The starting design is an 80-residue helical minibinder that lays its first helix against a largely helical patch of bacterial phosphoribosyl-AMP cyclohydrolase, with its third helix lending support.

Target sequence: MNQNLLWFEKLKFNNQDLIPAIAQDYRDGTVLMMAWMNSESIQKTLSTGEAHYWSRSRSQLWHKGATSGHIQKVKELFYDCDGDTILLKVEQIGDIACHTGARSCFFNAVPIYPQS

Starting binder sequence: SLSEYDILLVHMYVVQLLRKAKREGLSKEEVRKLAEKMMKKQGFSPEERKYMKKLVRERYKKYGISPEFLEELIEVFSQQ

Predicted complex (target, then binder):
């Protein structure tokens, strides 16, 4: 058995055969977005070098940025210590990861107040 | 020949099948039906099918699959 394929067996998919994936800018560590992957999206991501996710609302493969040109070129792929989350370190073409035009989907801040 | 990534995808499908069978306590008939659905949906090549058979023979014990379920899977993966 090819040992290079055993890493996949460490991944823990949920009951819908999905695993969460975080996209992080490879240059400065900015967290860009979170989405879901399945086996097909993982394979497409690795075989093309471009991030593919699974759209739950559309039940289909989602090639991130295919229409806009704002693709995510994958530099590294990690899974976490429990195998239940994927981290993609990507080059975000066009520096726009959010459908709103923002660089990151995480731009809505909630105030955090001093406790004392 | 099959690329690394084609082999990876085939590996992923088979492992997920074995995990689902164990996780949900599927009967022999249910496992067979699930495997047949996977084969029809994906349309695996003869070379991919050969790899799938090798994989289940090597891995079934790891996923708690009984020998009679193994024989069902081999039969399904051998069908055209």
């Amino acid at each position: 058995m090819n040992q290079n394929l055993l890493w996949f067996e460490k991944l823990k998919f949920n009951n819908q055969d999905l695993i969460p994936a975080i996209a992080q800018d490879y240059r400065d560590g900015t967290v860009l977005m979170m989405a879901w992957m399945n086996s097909e999206s993982i394979q497409k991501t690795l075989s093309t070098g471009e991030a593919h996710y699974w759209s739950r609302s559309r039940s289909q493969l989602w090639h991130k940025g295919a229409t806009s040109g704002h693709i995510q070129k994958v530099k590294e792929l990690f899974y976490d210590c429990d195998g239940d989350t994927i981290l993609l370190k990507v080059e975000q073409i066009g520096d726009i990861a959010c459908h709103t035009g923002a660089r990151s989907c995480f731009f809505n801040a909630v105030p955090i107040y001093p406790q004392s | 020949s099959l690329s690394e990534y084609d082999i990876l995808l085939v590996h992923m499908y088979v492992v997920q099948l074995l995990r689902k069978a164990k996780r949900e306590g599927l009967s022999k008939e249910e496992v067979r039906k699930l495997a047949e659905k996977m084969m029809k949906k994906q349309g695996f090549s003869p070379e991919e099918r050969k790899y799938m058979k090798k994989l289940v023979r090597e891995r079934y014990k790891k996923y708690g699959i009984s020998p009679e379920f193994l024989e069902e899977l081999i039969e399904v993966f051998s069908q055209q």

Binder residues I7, L8, M12 and V15 cover a hydrophobic surface formed by target L5, W7, F8 and I42. On one side, binder Y5 and L9 meet the target helix bearing Q43. On the other, binder H11, R19, R59, K62 and Y63 gather around target E9. All structures and outcomes here are computed, and none has been confirmed by experiment. Each step alters the parent sequence, meaning the best design so far, and swap positions always refer to the binder.

Step 1 swaps Y to L at position 5 and V to S at position 15. Y5 rests on target Q43, L46 and S47, and V15 on target F8 and E9. The variant's predicted binding underperforms that of the parent sequence, which is kept. No reliable bound arrangement emerges, so contacts cannot show which swap is responsible.

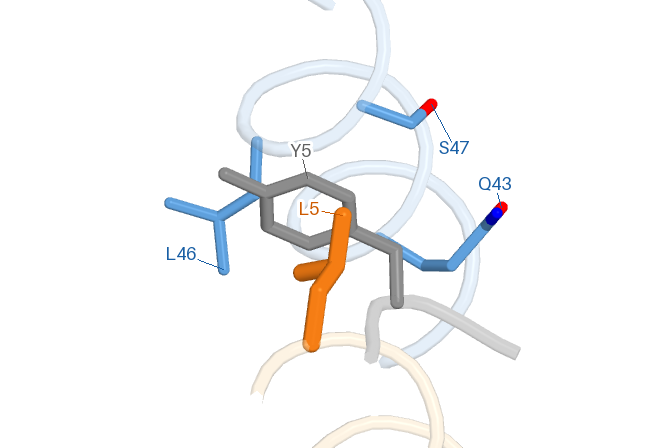
Y to L at position 5 beside target Q43, L46 and S47, with the old side chain gray, the new one orange and target residues blue. These views use one predicted model apiece and draw its polar contacts as dashes; the discussion ignores those that don't recur across predictions.

Step 2 swaps Y to M at position 5 and Y to D at position 13. Y5 lies against target Q43, L46 and S47, while Y13 only grazes target E40. Predicted binding goes up, and this becomes the parent sequence. M5 settles on target L46, D13 hydrogen-bonds to target Q43, and binder M12 shifts from target S39 to Q43. The new polar contact may help, though neither swap is tested alone.

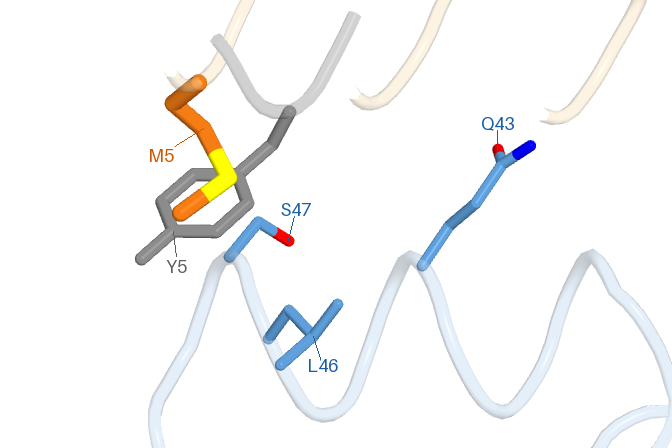
Y to M at position 5, with target Q43, L46 and S47.

Step 3 swaps D to Q at position 13, where D13 hydrogen-bonds to target Q43. Per the model, this probably lowers affinity, so D13 stays. Binder Q13 finds no lasting partner. The short carboxylate seems better placed to accept a hydrogen bond from the target's amide than a longer, neutral side chain.

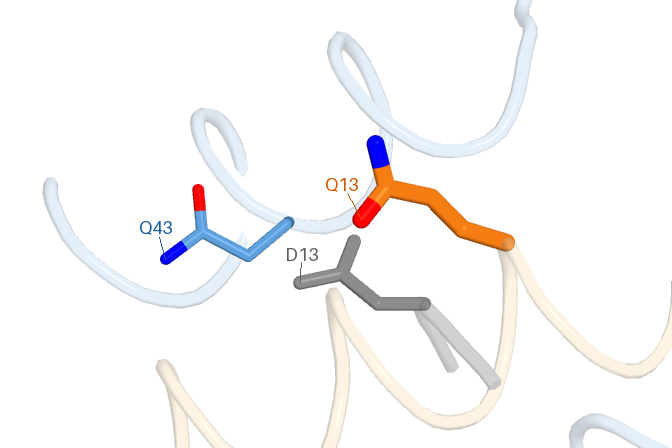
D to Q at position 13, with target Q43.

Step 4 swaps Q to M at position 16, which contacts target F8, F13 and S39. The variant's predicted binding parallels that of the parent sequence, and the swap is not adopted. M16 keeps those neighbors and adds target D17. The two side chains have similar reach and may fill this space about equally well.

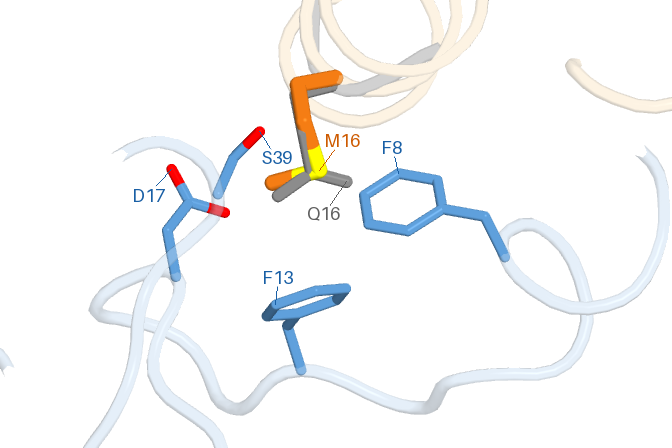
Q to M at position 16, with target F8, F13, D17 and S39.

Step 5 swaps E to S at position 4, D to S at position 13 and R to F at position 23. E4 has no regular partner, D13 bonds to target Q43, and R23 forms a salt bridge with target D17. Predicted binding goes down sharply, and the swaps are dropped. The binder cannot be placed with confidence. Removing polar links at separate points along the first helix is a plausible cause.

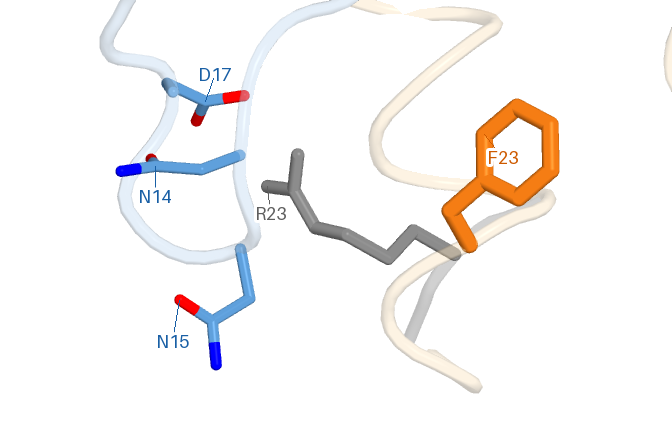
R to F at position 23, laid onto the earlier design's pose beside target N14, N15 and D17.

Step 6 swaps L to F at position 9, where L9 leans on target Q43. Per the model, this probably boosts affinity greatly, and F9 enters the parent sequence. The ring keeps target Q43 and extends to L46 and S47. This swap stands alone and so earns the credit. A broad aromatic face likely covers a stretch of the target helix that leucine cannot span.

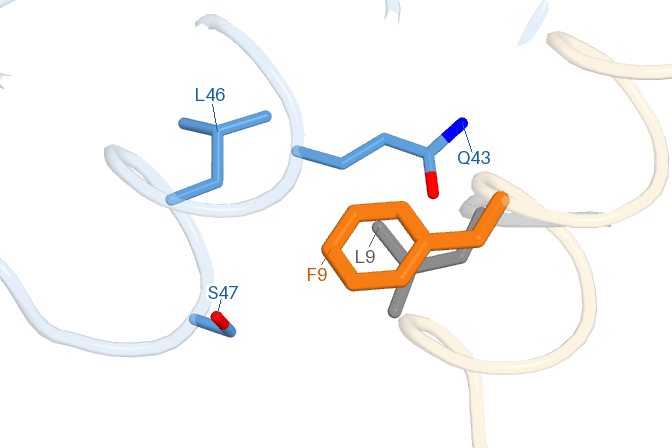
L to F at position 9, with target Q43, L46 and S47.

Step 7 swaps I to V at position 7 and R to A at position 59. I7 touches target L5, while R59, on the third helix, touches target M1 and pairs with the charge of E9. The variant underperforms the parent sequence in predicted binding and is set aside. V7 still reaches target L5, but A59 holds nothing, making the lost salt bridge the likelier cause.

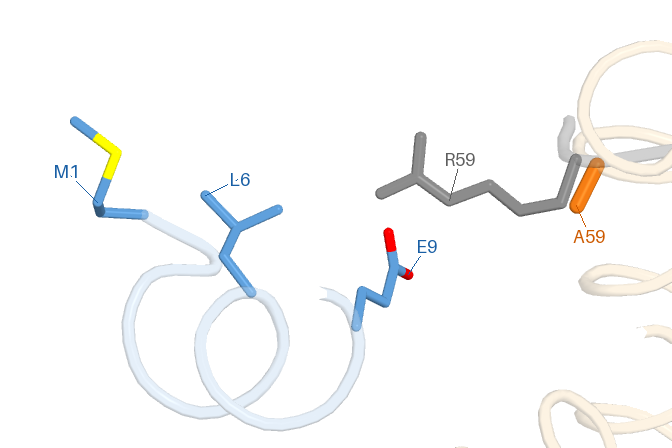
R to A at position 59, with target M1, L6 and E9.

Step 8 swaps E to K at position 29 and E to D at position 48, on the second and third helices. Neither glutamate steadily touches the target. Predicted binding goes down, so both glutamates remain. The replacements also stay off the target. Some distant contacts shift, including loss of the bond from binder R19 to the target F8 backbone, but the contacts offer no direct explanation.

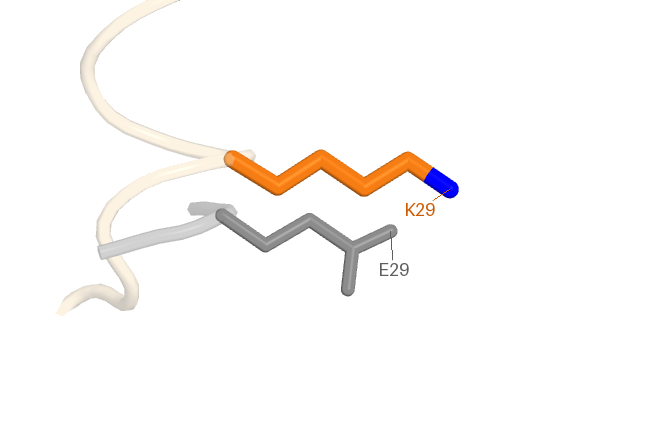
E to K at position 29, with no target residue near enough to draw.

Step 9 swaps R to K at position 19, Q to Y at position 42 and L to Y at position 55. R19 hydrogen-bonds to the backbone of target F8, E9 and L11, while Q42 and L55 lack lasting contacts. Per the model, the set probably lowers affinity greatly, and it is discarded. K19 merely brushes target L11, Y42 grazes target Q43, and Y55 meets target L5. Lysine keeps the charge, but probably cannot bridge backbone carbonyls as arginine's broad guanidinium group does.

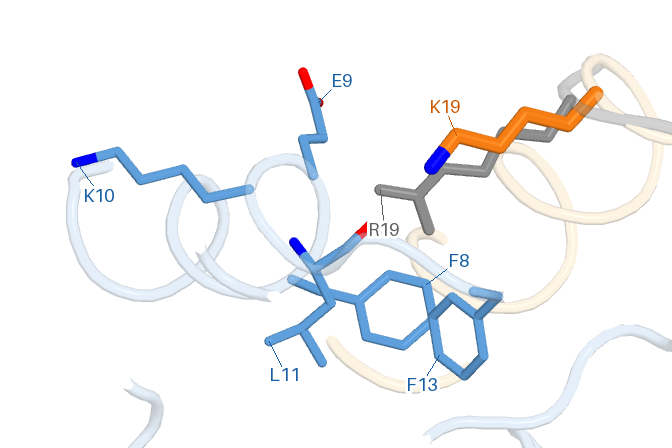
R to K at position 19, with target F8, E9, K10, L11 and F13.

Step 10 swaps Q to M at position 16 again, now with binder F9 present. Q16 still touches target F8, F13 and S39. Predicted binding parallels that of the parent sequence, which stands. M16 trades target S39 for D17, and binder R19 loses its contact with target F13 and its bond to F8. Any benefit from a more hydrophobic side chain may be offset by these shifts.

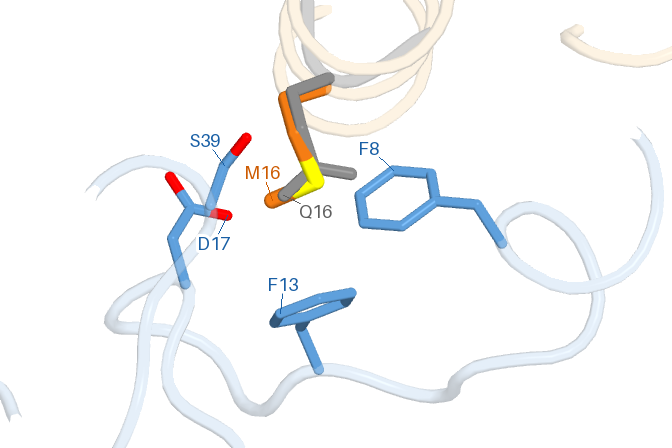
Q to M at position 16, with target F8, F13, D17 and S39.

Step 11 swaps H to I at position 11. H11 sits against target L5 and hydrogen-bonds to target E9. Predicted binding goes down steeply, so H11 stays. I11 still touches target L5, but target E9 loses its bonds to both this position and binder Y63. The site appears to need a side chain that can hydrogen-bond as well as pack.

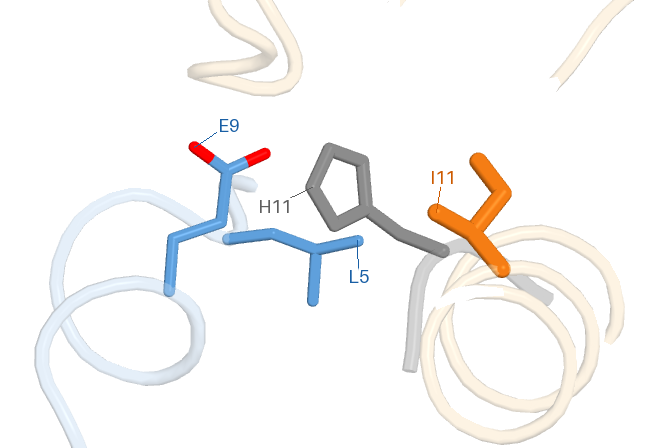
H to I at position 11, with target L5 and E9.

Step 12 swaps I to M at position 7, which rests on target L5. Per the model, this probably does not alter affinity, and I7 is retained. M7 only skims target L5, suggesting that close packing at this position contributes little.

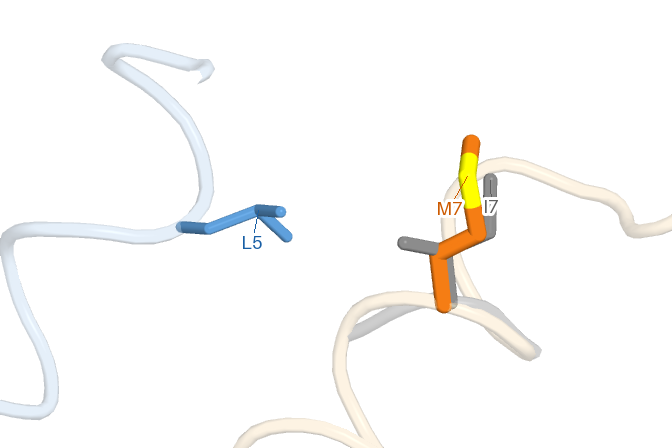
I to M at position 7, with target L5.

Step 13 swaps L to I at position 8, R to P at position 19 and Y to I at position 63. L8 contacts target L5 and W7, R19 holds the target backbone at F8, E9 and L11, and Y63 bonds to target E9. The variant's predicted binding falls far below that of the parent sequence, which is kept. No dependable placement is found. Proline is a likely contributor, since it removes arginine's hydrogen-bond donors and tends to break helices.

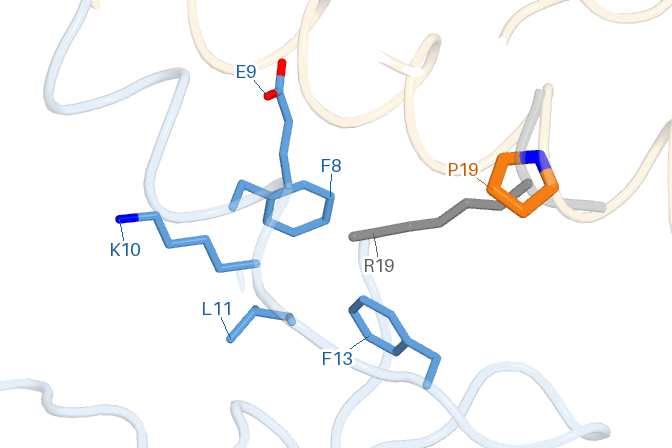
R to P at position 19, with target F8, E9, K10, L11 and F13.

Step 14 swaps Q to M at position 16 and L to I at position 17. Q16 meets target F8, F13 and S39, while L17 has no regular target partner. Predicted binding stays put, and neither swap is kept. M16 again exchanges target S39 for D17, apparently an even trade, and I17 remains uninvolved.

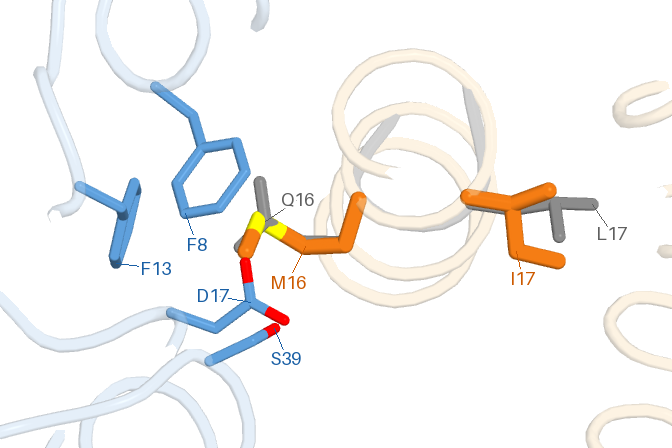
Q to M at position 16 and L to I at position 17, with target F8, F13, D17 and S39.

Step 15 swaps K to V at position 20, R to I at position 23 and Y to F at position 63. K20 grazes target D17, R23 forms a salt bridge with it and touches target N15, and Y63 bonds to target E9. Per the model, affinity probably drops greatly, and the swaps are rejected. V20 remains marginal, I23 loses both partners, and F63 touches target E9 without a hydroxyl to bond it. Binder R19 also loses part of its backbone hold. Hydrophobic groups seem poorly suited to these acidic sites.

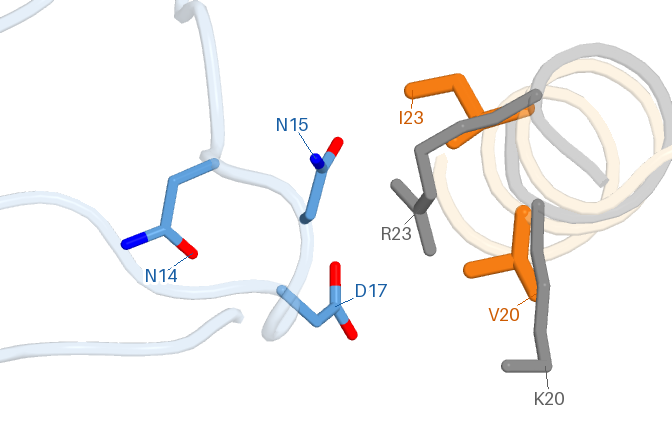
R to I at position 23 and K to V at position 20, with target N14, N15 and D17.

Step 16 swaps V to G at position 15, Q to M at position 16 and L to Y at position 55. V15 touches target F8 and E9, Q16 touches target F8, F13 and S39, and L55 makes no lasting contact. The variant far outperforms the parent sequence in predicted binding and replaces it.

G15 scarcely reaches target F8, and M16 lies on target F13, D17 and S39. Y55 now packs against target F8 and hydrogen-bonds to E9, while binder H11 moves its bond from target E9 to the L5 backbone. Glycine may open room for the tyrosine, which met target L5 instead when binder V15 was present in step 9. That remains an inference, because the three swaps arrive together.

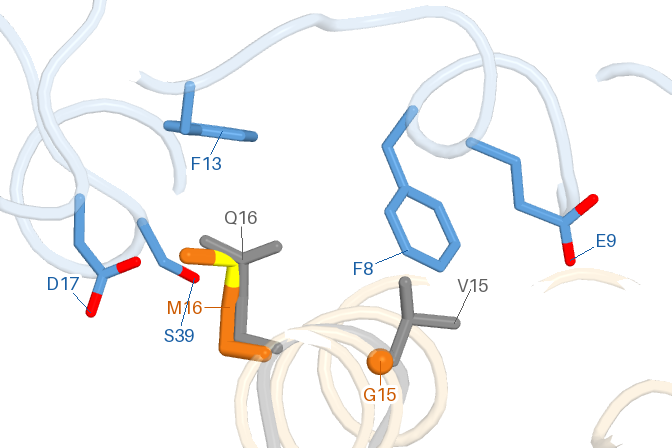
Q to M at position 16 and V to G at position 15, with target F8, E9, F13, D17 and S39.

Step 17 swaps I to M at position 7, L to I at position 8 and F to T at position 9. I7 touches target L5, L8 covers target L5, W7 and F8, and F9 spans target Q43, L46 and S47. Predicted binding goes down heavily, and the parent sequence stands. The variant has no trustworthy bound structure. Given steps 6 and 12, losing the ring is a stronger suspect than M7, although the β-branched I8 and T9 may also weaken the helix.

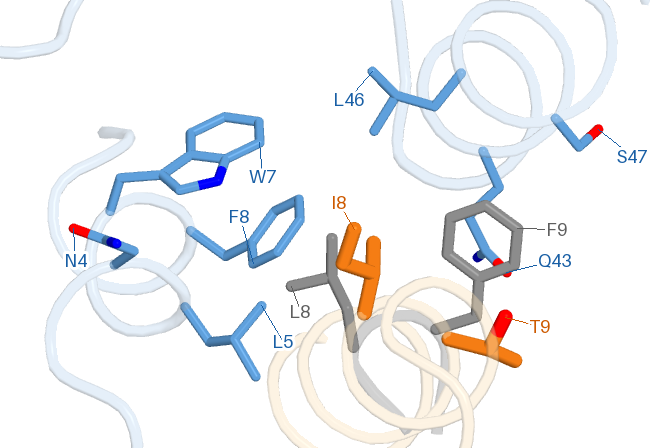
L to I at position 8 and F to T at position 9, with target N4, L5, W7, F8, Q43, L46 and S47.

Step 18 swaps H to L at position 11 and E to Q at position 30. H11 nestles among target M1, L5 and F8 and bonds to the L5 backbone. E30, on the second helix, has no steady partner. Per the model, the pair probably lowers affinity greatly, and it is dropped. Binder L11 retains only target F8, and Q30 stays uninvolved, which points to the loss of histidine.

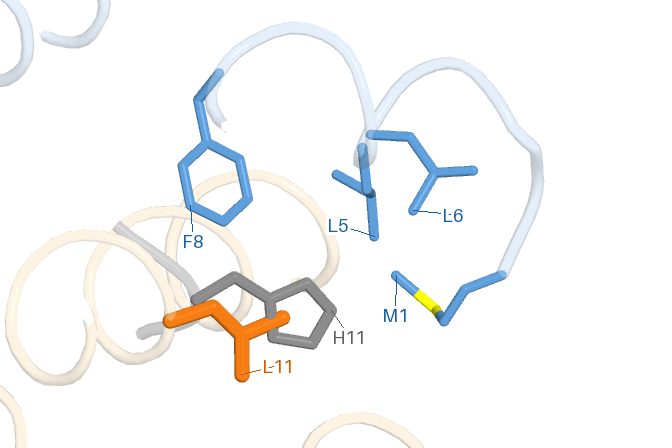
H to L at position 11, with target M1, L5, L6 and F8.

Step 19 swaps H to L at position 11 and V to L at position 14. H11 again starts against target M1, L5 and F8, while V14 has no regular target contact. Predicted binding falls far short of the parent sequence, which is retained. Binder L11 touches only target F8, and L14 gains no partner. A similar loss with a different companion swap strengthens the case for histidine's polar ring.

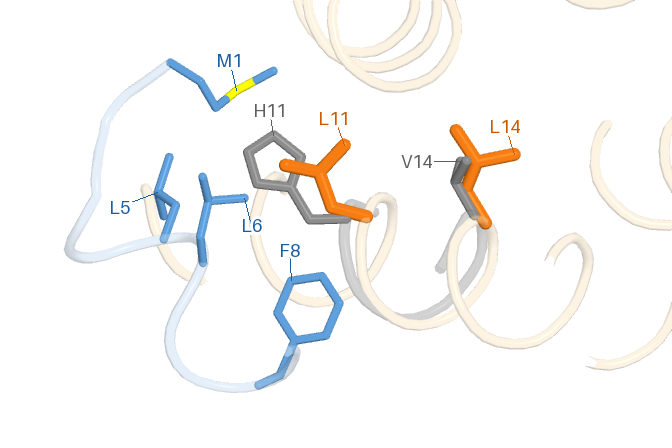
H to L at position 11 and V to L at position 14, with target M1, L5, L6 and F8.

The best design overall comes from step 16. It carries M5, F9, D13, G15, M16 and Y55, has a confidently modelled interface, and is predicted to bind far better than the start.

Final binder sequence: SLSEMDILFVHMDVGMLLRKAKREGLSKEEVRKLAEKMMKKQGFSPEERKYMKKYVRERYKKYGISPEFLEELIEVFSQQ

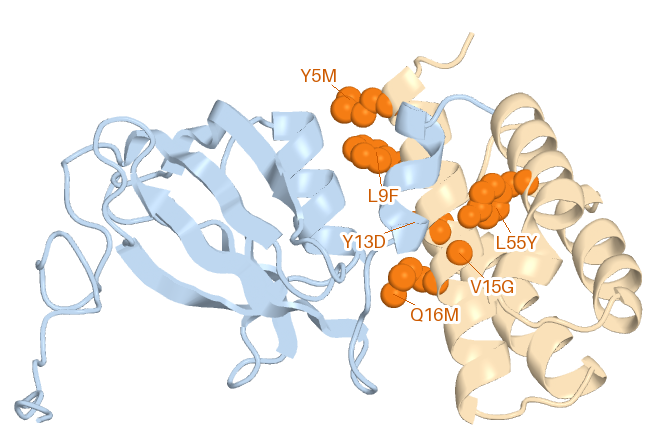
The final complex, with the target pale blue, the binder pale orange and side chains that differ from the start as orange spheres.

Against this target, the predictions favor a helix with a hydrophobic center and well-placed polar groups. Binder L8 and M12 cover the patch around target F8, and an aromatic ring at position 9, the clearest single gain, spans target Q43, L46 and S47. The preferred polar residues are histidine at 11 beside target L5, aspartate at 13 for target Q43, arginine at 19 for the target backbone, and arginines at 23 and 59 for target D17 and E9. Evidence for the arginines comes only from combined swaps. Tyrosine at 55, reaching target F8 and E9, is favored together with glycine at 15 and methionine at 16.

The predictions tolerate methionine at positions 7 and 16. They disfavor aliphatic residues at 11, glutamine at 13, and combinations that remove the ring at 9, replace the arginine at 19, or strip the target's acidic residues of their polar partners.